The target is a tautomerase family protein from the Terrabacteria group.

Target sequence: MPVYTVATELGRLNRTQMEKLAYGITTIHGEETGAPEPLIHVVFTGYPQGVAWSSGRPSAPNVIQASIRAGRSQEVRVRMMERMTALMCDVTGVSARDVIVALFDFPPHWAMEAGMVLPPTEKEAEAAWDAEFYARYPTDEQTSDA

Starting antibody Fv, with heavy (HC) and light (LC) chains each numbered sequentially: VH: QVQLQESGPGLVKPSETLSLTCTVSGGSISSRSNQWGWIRQPPGKGLEWIGSIVGNGFSHYNPSLKSRVTISVDTSKNQFSLKMNSMTAADTAVYYCARLRKFRSPSRGGRLALGFDYWGQGTLVTVSS VL: QSALTQPPSVSGAPGQRVAISCTGSSANIVSMESLHWYQQLPRTAPKLLIYGNSDRPSGVPDRFSGSQSGTSASLVITGLQPEDEADYFCQSRGSSVFDQVFGTGTKVTVL

A model of the two together, with the target as the first chain:
């Protein structure tokens, strides 16, 4: 956790653009929060042409949204949303006018990942959760290129 | 330990295409943890990032050079390459390849930082009119 | 892309303190939380000196320190040594998460 949902009209994103968006969202979230990259998920959804509306007219909005654990400052959230807006514009060429980024706070204990209730956004609690995660699900990813 | 070595011609004629290769040893070029970059330095001047490539994935370029730069990967040879079209005297520089690595920043609470931690020795490319 | 501006040169006698500034010219250097410093000795490749504003890689002496505030960062060298005579570059991200921007560079001269 988090899980970012990127919603665009079907066919707007090619494979390369999806890779760039996924990498960019993961990087922004990791840089701003310190979350381990394997725990940052990005899911792409496509909506059919003609099912999205703005101002009572057909439209094709580009949406990035996720629930994130409560405890991040508003300054951090605004910076994340600004950077993710810029990322979408950079990768796709769309205007910022047509980009929606929303980050929703939730209590950490309302979510579970890998069979473990999420920790509060405190350095010691996060470290303990991460240590337990890697103990249960060993991987080479944290030691690659060491 | 990772080591990088540039190879390619040291002399290029104006309007021709520069082609450089960086050979990586001591690590896999296809890891998504790293980016592989090209940086240049005109004689007596500063560093300019040319572009980078993520493992075996996508590339991204300095906007001022984007129209004439291509970076590619050959995973079977553990190499990445730079092609730069339409060379001019202003492109005379030492060309470096380097690894852009993600690592945790203790002073920033473990947040990720990207830095160029391993560099090749550089190769001088002169564009002779 | 926005430039990172550094003074062209600074100088000091052995044992003295010198400071090198790195100032962003635009909002794309927000908080500068991933700013790095490189040392380039004469006729050599750059070497990572400071990462993440103030962290030192293994093998970098503690007389090199980095700090950041707002849109400005600083590299400080205390106990200046003759071997510190080099070019120093800061580096951060541009307007895109993919872009890399180097500072204009500072030559440190040891008198």
């Amino acid at each position: 956790m988090p899980v970012y949902t990127v919603a665009t009209e079907l066919g707007r994103l090619n494979r390369t653009q999806m890779e760039k968006l996924a990498y960019g969202i993961t990087t922004i979230h990791g840089e701003e929060t310190g979350a381990p990259e394997p725990l940052i998920h990005v899911v792409f959804t496509g909506y059919p042409q003609g099912v999205a509306w703005s101002s009572g007219r057909p439209s094709a909005p580009n949406v990035i949204q996720a629930s994130i654990r409560a405890g991040r400052s508003q300054e951090v959230r605004v910076r994340m949303m600004e950077r993710m807006t810029a990322l979408m514009c950079d990768v796709t060429g769309v205007s910022a006018r047509d980009v929606i980024v929303a980050l929703f706070d939730f209590p950490p204990h309302w979510a579970m990942e890998a069979g473990m209730v999420l920790p509060p956004t405190e350095k010691e609690a996060e470290a303990a959760w991460d240590a337990e995660f890697y103990a249960r699900y060993p991987t080479d990813e944290q030691t690659s290129d060491a | 330990q990772v080591q990088l070595q540039e190879s390619g011609p040291g002399l290029v004629k104006p309007s021709e295409t520069l082609s450089l290769t960086c050979t990586v040893s001591g690590g896999s070029i296809s890891s998504r943890s790293n980016q592989w970059g090209w940086i240049r330095q005109p004689p007596g001047k500063g560093l300019e990032w040319i572009g980078s490539i993520v493992g075996n994935g996508f590339s991204h370029y300095n906007p001022s050079l984007k129209s004439r730069v291509t970076i590619s990967v050959d995973t079977s040879k553990n190499q990445f390459s730079l092609k730069m079209n339409s060379m001019t005297a202003a492109d005379t520089a030492v060309y470096y390849c380097a690894r852009l690595r993600k690592f945790r920043s203790p002073s920033r609470g473990g947040r990720l930082a990207l830095g160029f931690d391993y560099w090749g020795q550089g190769t001088l490319v002169t564009v002779s009119s | 892309q926005s430039a990172l501006t550094q003074p062209p040169s600074v100088s000091g006698a052995p044992g003295q303190r010198v400071a090198i500034s790195c100032t962003g010219s635009s909002a794309n250097i927000v908080s500068m939380e991933s700013l790095h410093w490189y040392q380039q000795l004469p006729r050599t490749a750059p070497k990572l000196l400071i990462y993440g504003n103030s962290d030192r890689p293994s093998g970098v002496p503690d007389r090199f320190s980095g700090s950041q505030s707002g849109t400005s960062a600083s590299l400080v060298i205390t106990g200046l040594q003759p071997e510190d005579e080099a070019d120093y570059f800061c580096q951060s991200r541009g307007s895109s998460v993919f872009d890399q921007v180097f500072g204009t560079g500072t030559k440190v001269t040891v008198l």

All structures and binding effects described here are computed, not measured.

## Candidate 1: HC 35

What does Q to R at HC position 35 do to affinity?

Prediction: It reduces it sharply. In CDR-H1, Q35 hydrogen-bonds to Y23 on a target helix. With arginine, the complex cannot be modelled reliably, so contacts offer no explanation, though the longer, charged side chain may not fit. The starting design remains the parent sequence.

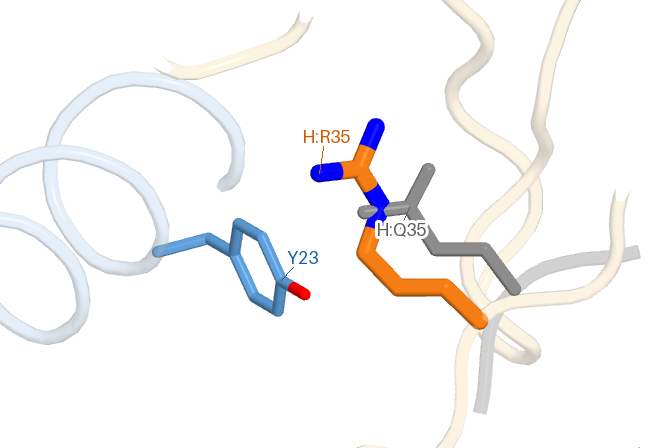
Q to R at HC position 35 near target Y23, with the old side chain gray, the new one orange and target residues blue. Here and below, any dashes link polar atoms that lie close in one sampled model; the discussion ignores those that don't recur across predictions.

## Candidate 2: HC 102

How does binding shift, if at all, with K to N at HC position 102?

Prediction: It hardly shifts. In CDR-H3, K102 lies against target Y23 and E37, hydrogen-bonds to T27 and forms a salt bridge with E37. Asparagine keeps only a hydrogen bond to E37, while LC F98 gains contact with target Y23. The salt bridge therefore seems replaceable. The parent sequence keeps lysine.

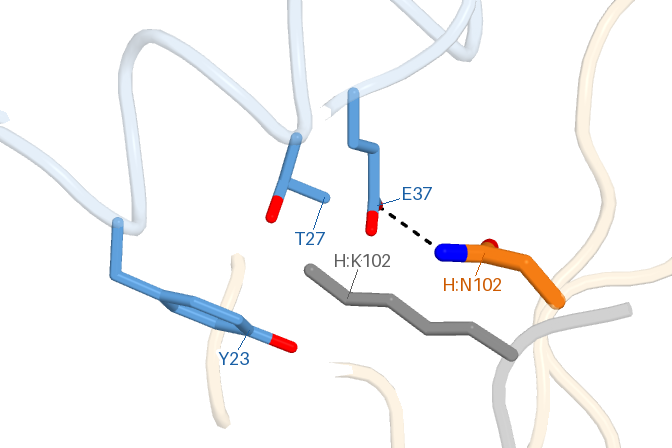
K to N at HC position 102, with target Y23, T27 and E37.

## Candidate 3: HC 112

In which direction does L to D at HC position 112 push binding?

Prediction: Nowhere much. L112 in CDR-H3 rests on target G30 and E37. Aspartate touches G30 and E31 and makes a backbone-to-backbone hydrogen bond with G30. That may offset both its negative charge near E37 and the loss of HC K102's contacts with target Y23 and T27. Leucine stays.

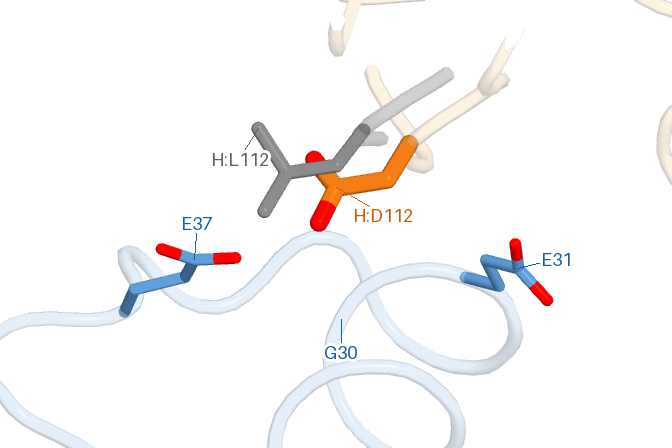
L to D at HC position 112, with target G30, E31 and E37.

## Candidate 4: HC 112

Does L to M at HC position 112 do anything to binding?

Prediction: Not really. Methionine trades leucine's contact with target E37 for one with E31, stays against G30 and forms the same backbone bond as aspartate. A flexible, greasy side chain apparently serves no better than a branched one, and the parent sequence is unchanged.

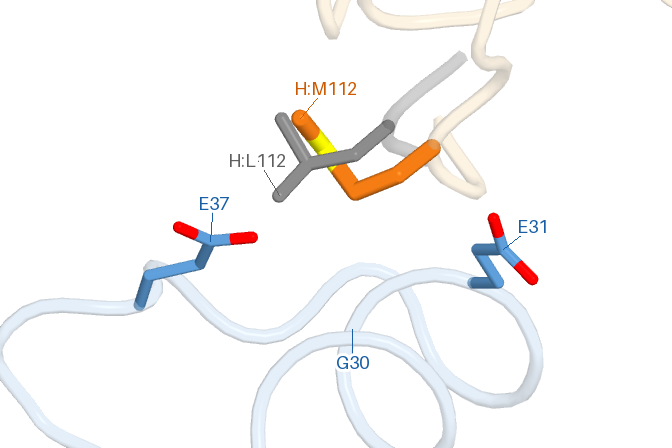
L to M at HC position 112, with target G30, E31 and E37.

## Candidate 5: LC 97

What does V to L at LC position 97 do to affinity?

Prediction: It leaves it about the same. V97 in CDR-L3 sits against target T27, and the longer leucine also reaches G24. LC F98 gains target Y23, but HC R111 loses contact with target E32, T33 and G34, so the changes may cancel. Valine is retained.

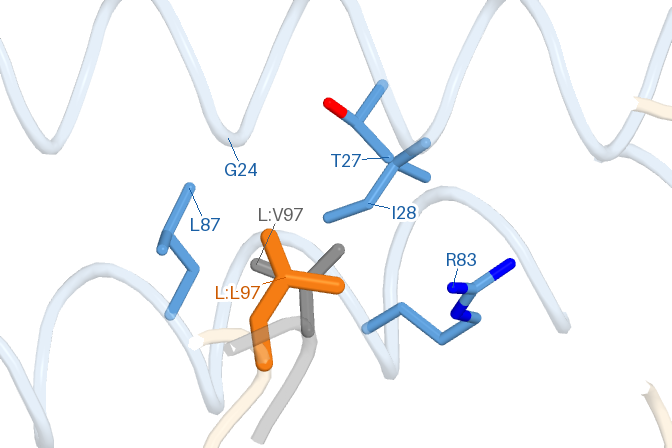
V to L at LC position 97, with target G24, T27, I28, R83 and L87.

## Candidate 6: HC 112

How does binding respond to L to A at HC position 112?

Prediction: It barely moves. Alanine gives up leucine's packing against target G30 and E37, yet touches E31 and makes the backbone bond to G30. With acidic, long and small replacements all tolerated, the backbone probably matters more here than the side chain. The mutation is not adopted.

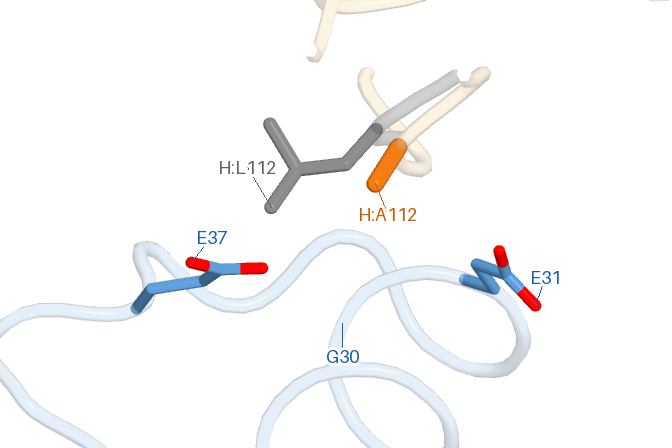
L to A at HC position 112, with target G30, E31 and E37.

## Candidate 7: HC 54

Which way does V to W at HC position 54 push binding?

Prediction: Downward. V54 in CDR-H2 packs against target Y23, as does HC F58. The tryptophan variant yields no trustworthy pose, so its contacts are unknown. Its large ring system may crowd a space that suits valine, which stays.

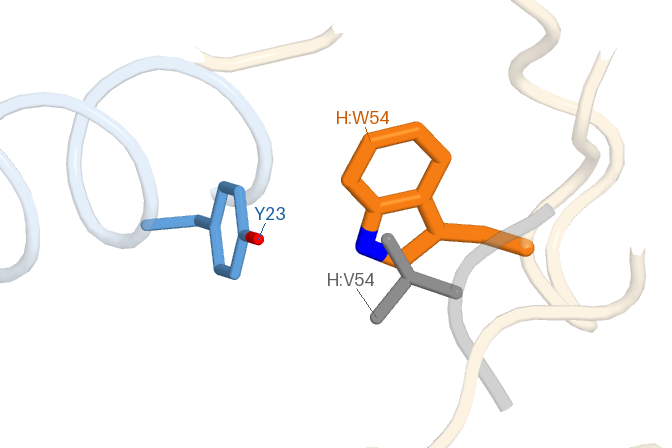
V to W at HC position 54, with target Y23.

## Candidate 8: HC 57

Does G to Y at HC position 57 affect binding at all?

Prediction: Yes, it strengthens it. G57 in CDR-H2 only grazes target E19, whereas tyrosine packs against it. HC H60 also gains packing and a hydrogen bond with target K20, and LC F98 reaches target Y23. The ring plausibly covers helix surface that glycine leaves bare. This candidate becomes the parent sequence.

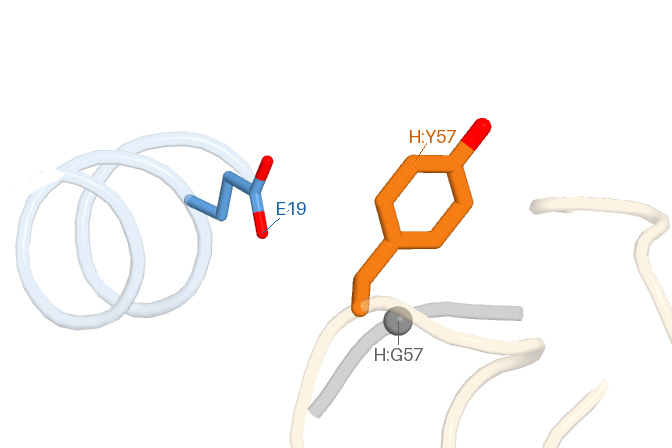
G to Y at HC position 57, with target E19.

## Candidate 9: HC 114

What does L to Q at HC position 114 do to affinity?

Prediction: It leaves it much as it is. L114 in CDR-H3 lies against target T27 and E31, and glutamine replaces that packing with a hydrogen bond to E31. Nearby, HC Q35 gains a hydrogen bond to target Y23 while HC R32 loses one. The exchange looks even, and leucine remains.

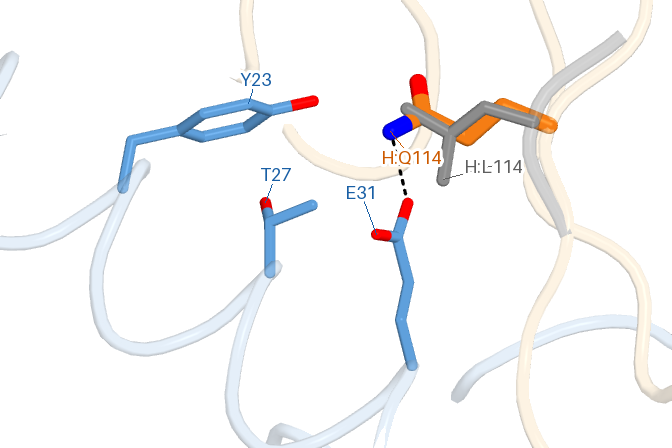
L to Q at HC position 114, with target Y23, T27 and E31.

## Candidate 10: HC 34

How does binding shift, if at all, with N to H at HC position 34?

Prediction: It shifts upward. Both side chains merely brush target Y23, so direct contact does not explain the gain. HC R32, however, exchanges a backbone hydrogen bond to target Y23 for a salt bridge with E19, despite approaching the positive R15. HC K102 loses its bond to target T27. Histidine may act indirectly by repositioning CDR-H1, and it joins HC Y57 in the parent sequence.

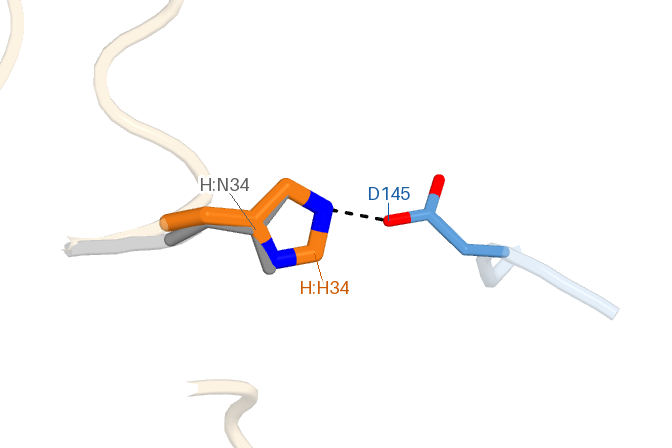
N to H at HC position 34, with target D145.

## Candidate 11: LC 96

In which direction does S to G at LC position 96 push binding?

Prediction: Downward. S96 in CDR-L3 hydrogen-bonds to target D90, while glycine makes no lasting contact. LC V97 gains target L87, but HC Q35 loses its packing against target Y23. Removing the hydroxyl probably costs a useful anchor, and glycine may also loosen the loop. Serine stays.

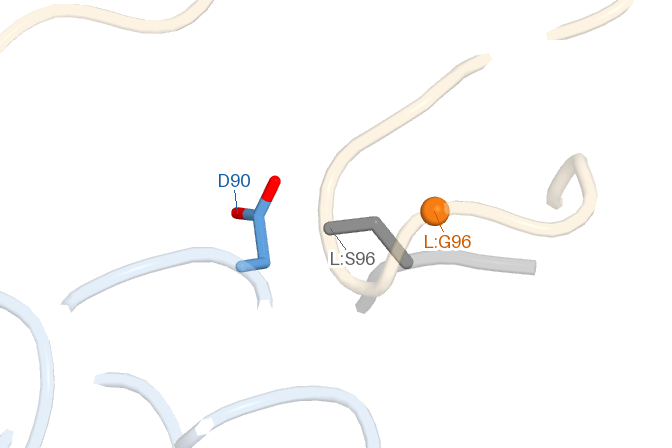
S to G at LC position 96, with target D90.

## Candidate 12: HC 104

Does R to E at HC position 104 do anything to binding?

Prediction: Yes, it weakens it. R104 in CDR-H3 hydrogen-bonds to the backbone of G34 in a target loop, and glutamate holds no stable contact. It cannot donate that bond, and its charge likely suits this acidic region poorly. The parent sequence keeps arginine.

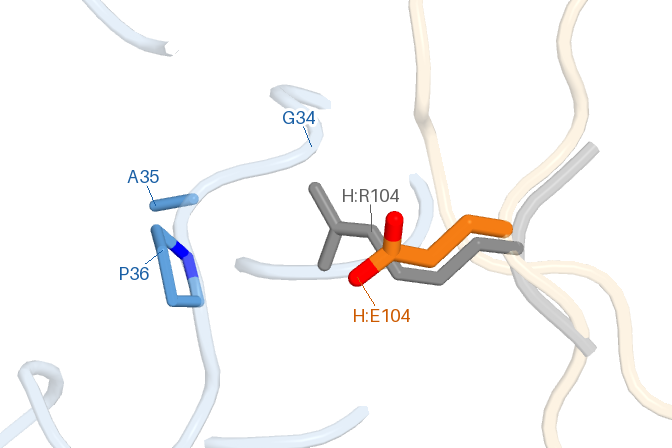
R to E at HC position 104, with target G34, A35 and P36.

## Candidate 13: LC 96

What does S to R at LC position 96 do to affinity?

Prediction: It reduces it. Arginine replaces serine's hydrogen bond with packing and a salt bridge to target D90, and LC E33 pairs with target R79. Across the interface, though, HC R32 loses its salt bridge to target E19 and HC S59 its backbone bond to target K20. The long side chain may displace the antibody enough to outweigh the local gains. Serine is retained.

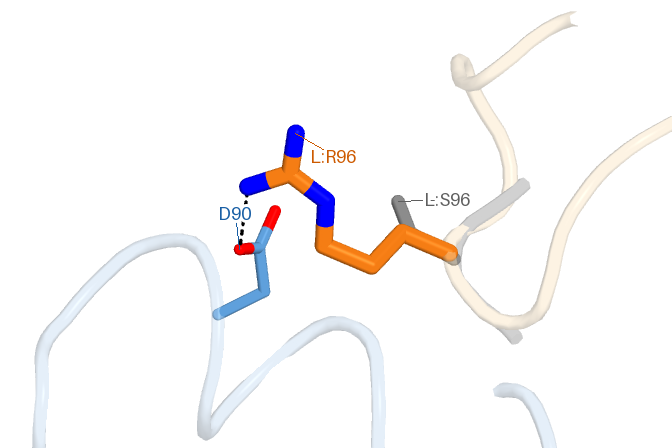
S to R at LC position 96, with target D90.

## Candidate 14: LC 97

How does binding change with V to E at LC position 97?

Prediction: It shifts steeply downward. In the current parent sequence, valine contacts target T27 and I28. Glutamate touches I28 and L87 and forms a salt bridge with R83, but HC R32 and S59 again lose their bonds to target E19 and K20. Since leucine is tolerated, the likely problem is burying a charge against a largely nonpolar patch. The mutation is dropped.

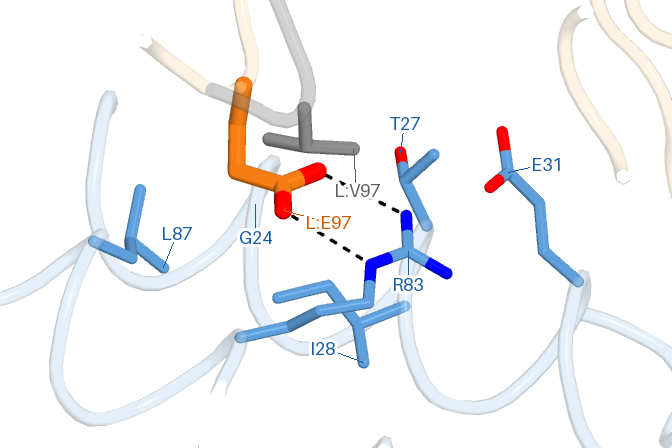
V to E at LC position 97, with target G24, T27, I28, E31, R83 and L87.

## Candidate 15: HC 57

Which way does Y to L at HC position 57 push binding?

Prediction: Far downward. Tyrosine packs against target E19, which leucine scarcely reaches. HC R32 also loses its salt bridge to E19, and HC Q35 its packing against target Y23. As both glycine and leucine trail tyrosine, its flat ring or hydroxyl seems to supply something that greasy bulk cannot. Tyrosine stays.

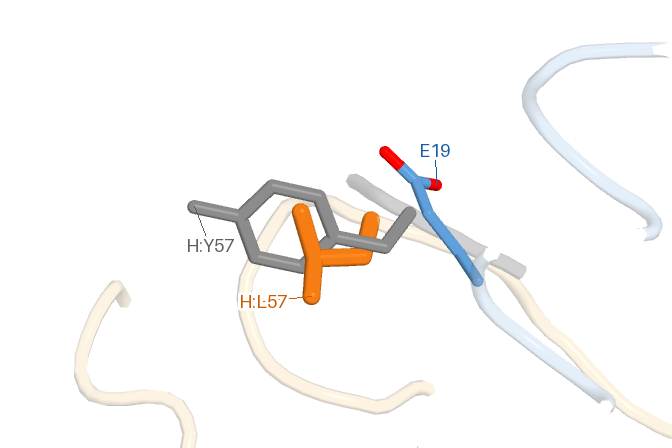
Y to L at HC position 57, with target E19.

## Candidate 16: HC 110

Does G to D at HC position 110 affect binding at all?

Prediction: Not appreciably. Glycine and aspartate alike only skim target G34. This part of CDR-H3 probably lies far enough toward the edge of the interface to tolerate a charge. The parent sequence is unchanged.

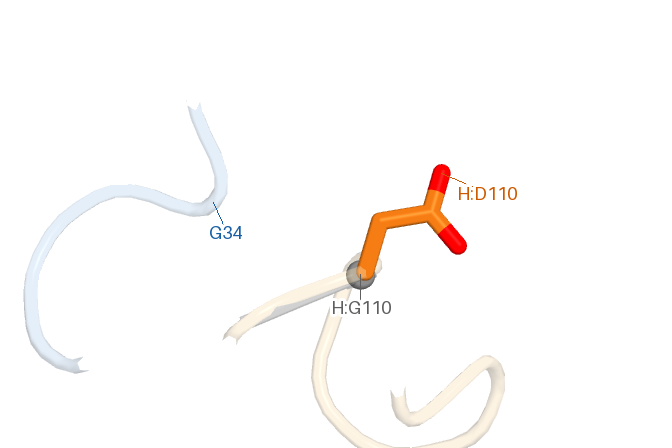
G to D at HC position 110, with target G34.

## What the target wants

The best design is candidate 10, carrying G to Y at HC position 57 and N to H at HC position 34. Its predicted binding is far better than the starting design's, with moderate confidence in the modelled interface.

Final sequence: VH: QVQLQESGPGLVKPSETLSLTCTVSGGSISSRSHQWGWIRQPPGKGLEWIGSIVGNYFSHYNPSLKSRVTISVDTSKNQFSLKMNSMTAADTAVYYCARLRKFRSPSRGGRLALGFDYWGQGTLVTVSS VL: QSALTQPPSVSGAPGQRVAISCTGSSANIVSMESLHWYQQLPRTAPKLLIYGNSDRPSGVPDRFSGSQSGTSASLVITGLQPEDEADYFCQSRGSSVFDQVFGTGTKVTVL

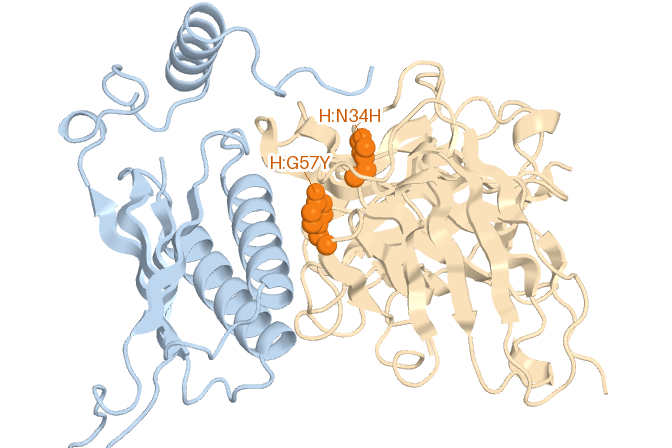
The final complex, with the target pale blue, the binder pale orange and side chains that differ from the start as orange spheres.

The predictions favor close coverage of the target helix bearing E19, K20 and Y23. That means tyrosine at HC 57 against E19, histidine at HC 34 where it may help HC R32 reach E19, and the modestly sized HC Q35 and V54 beside Y23. HC F58, HC H60 and LC F98 also cover this helix, though their importance is untested.

Elsewhere, they favor a nonpolar residue at LC 97 against target T27 and I28, a small hydrogen-bonding serine at LC 96 for target D90, and arginine at HC 104 for the target G34 backbone. HC 102, 110, 112 and 114 tolerate the replacements tried without gaining from them.

The predictions argue against larger side chains at HC 35 and 54, leucine at HC 57, glutamate at HC 104 or LC 97, and glycine or arginine at LC 96. A new salt bridge is not enough in itself: those from LC 96 and 97 both come with lost bonds to target E19 and K20 and weaker predicted binding.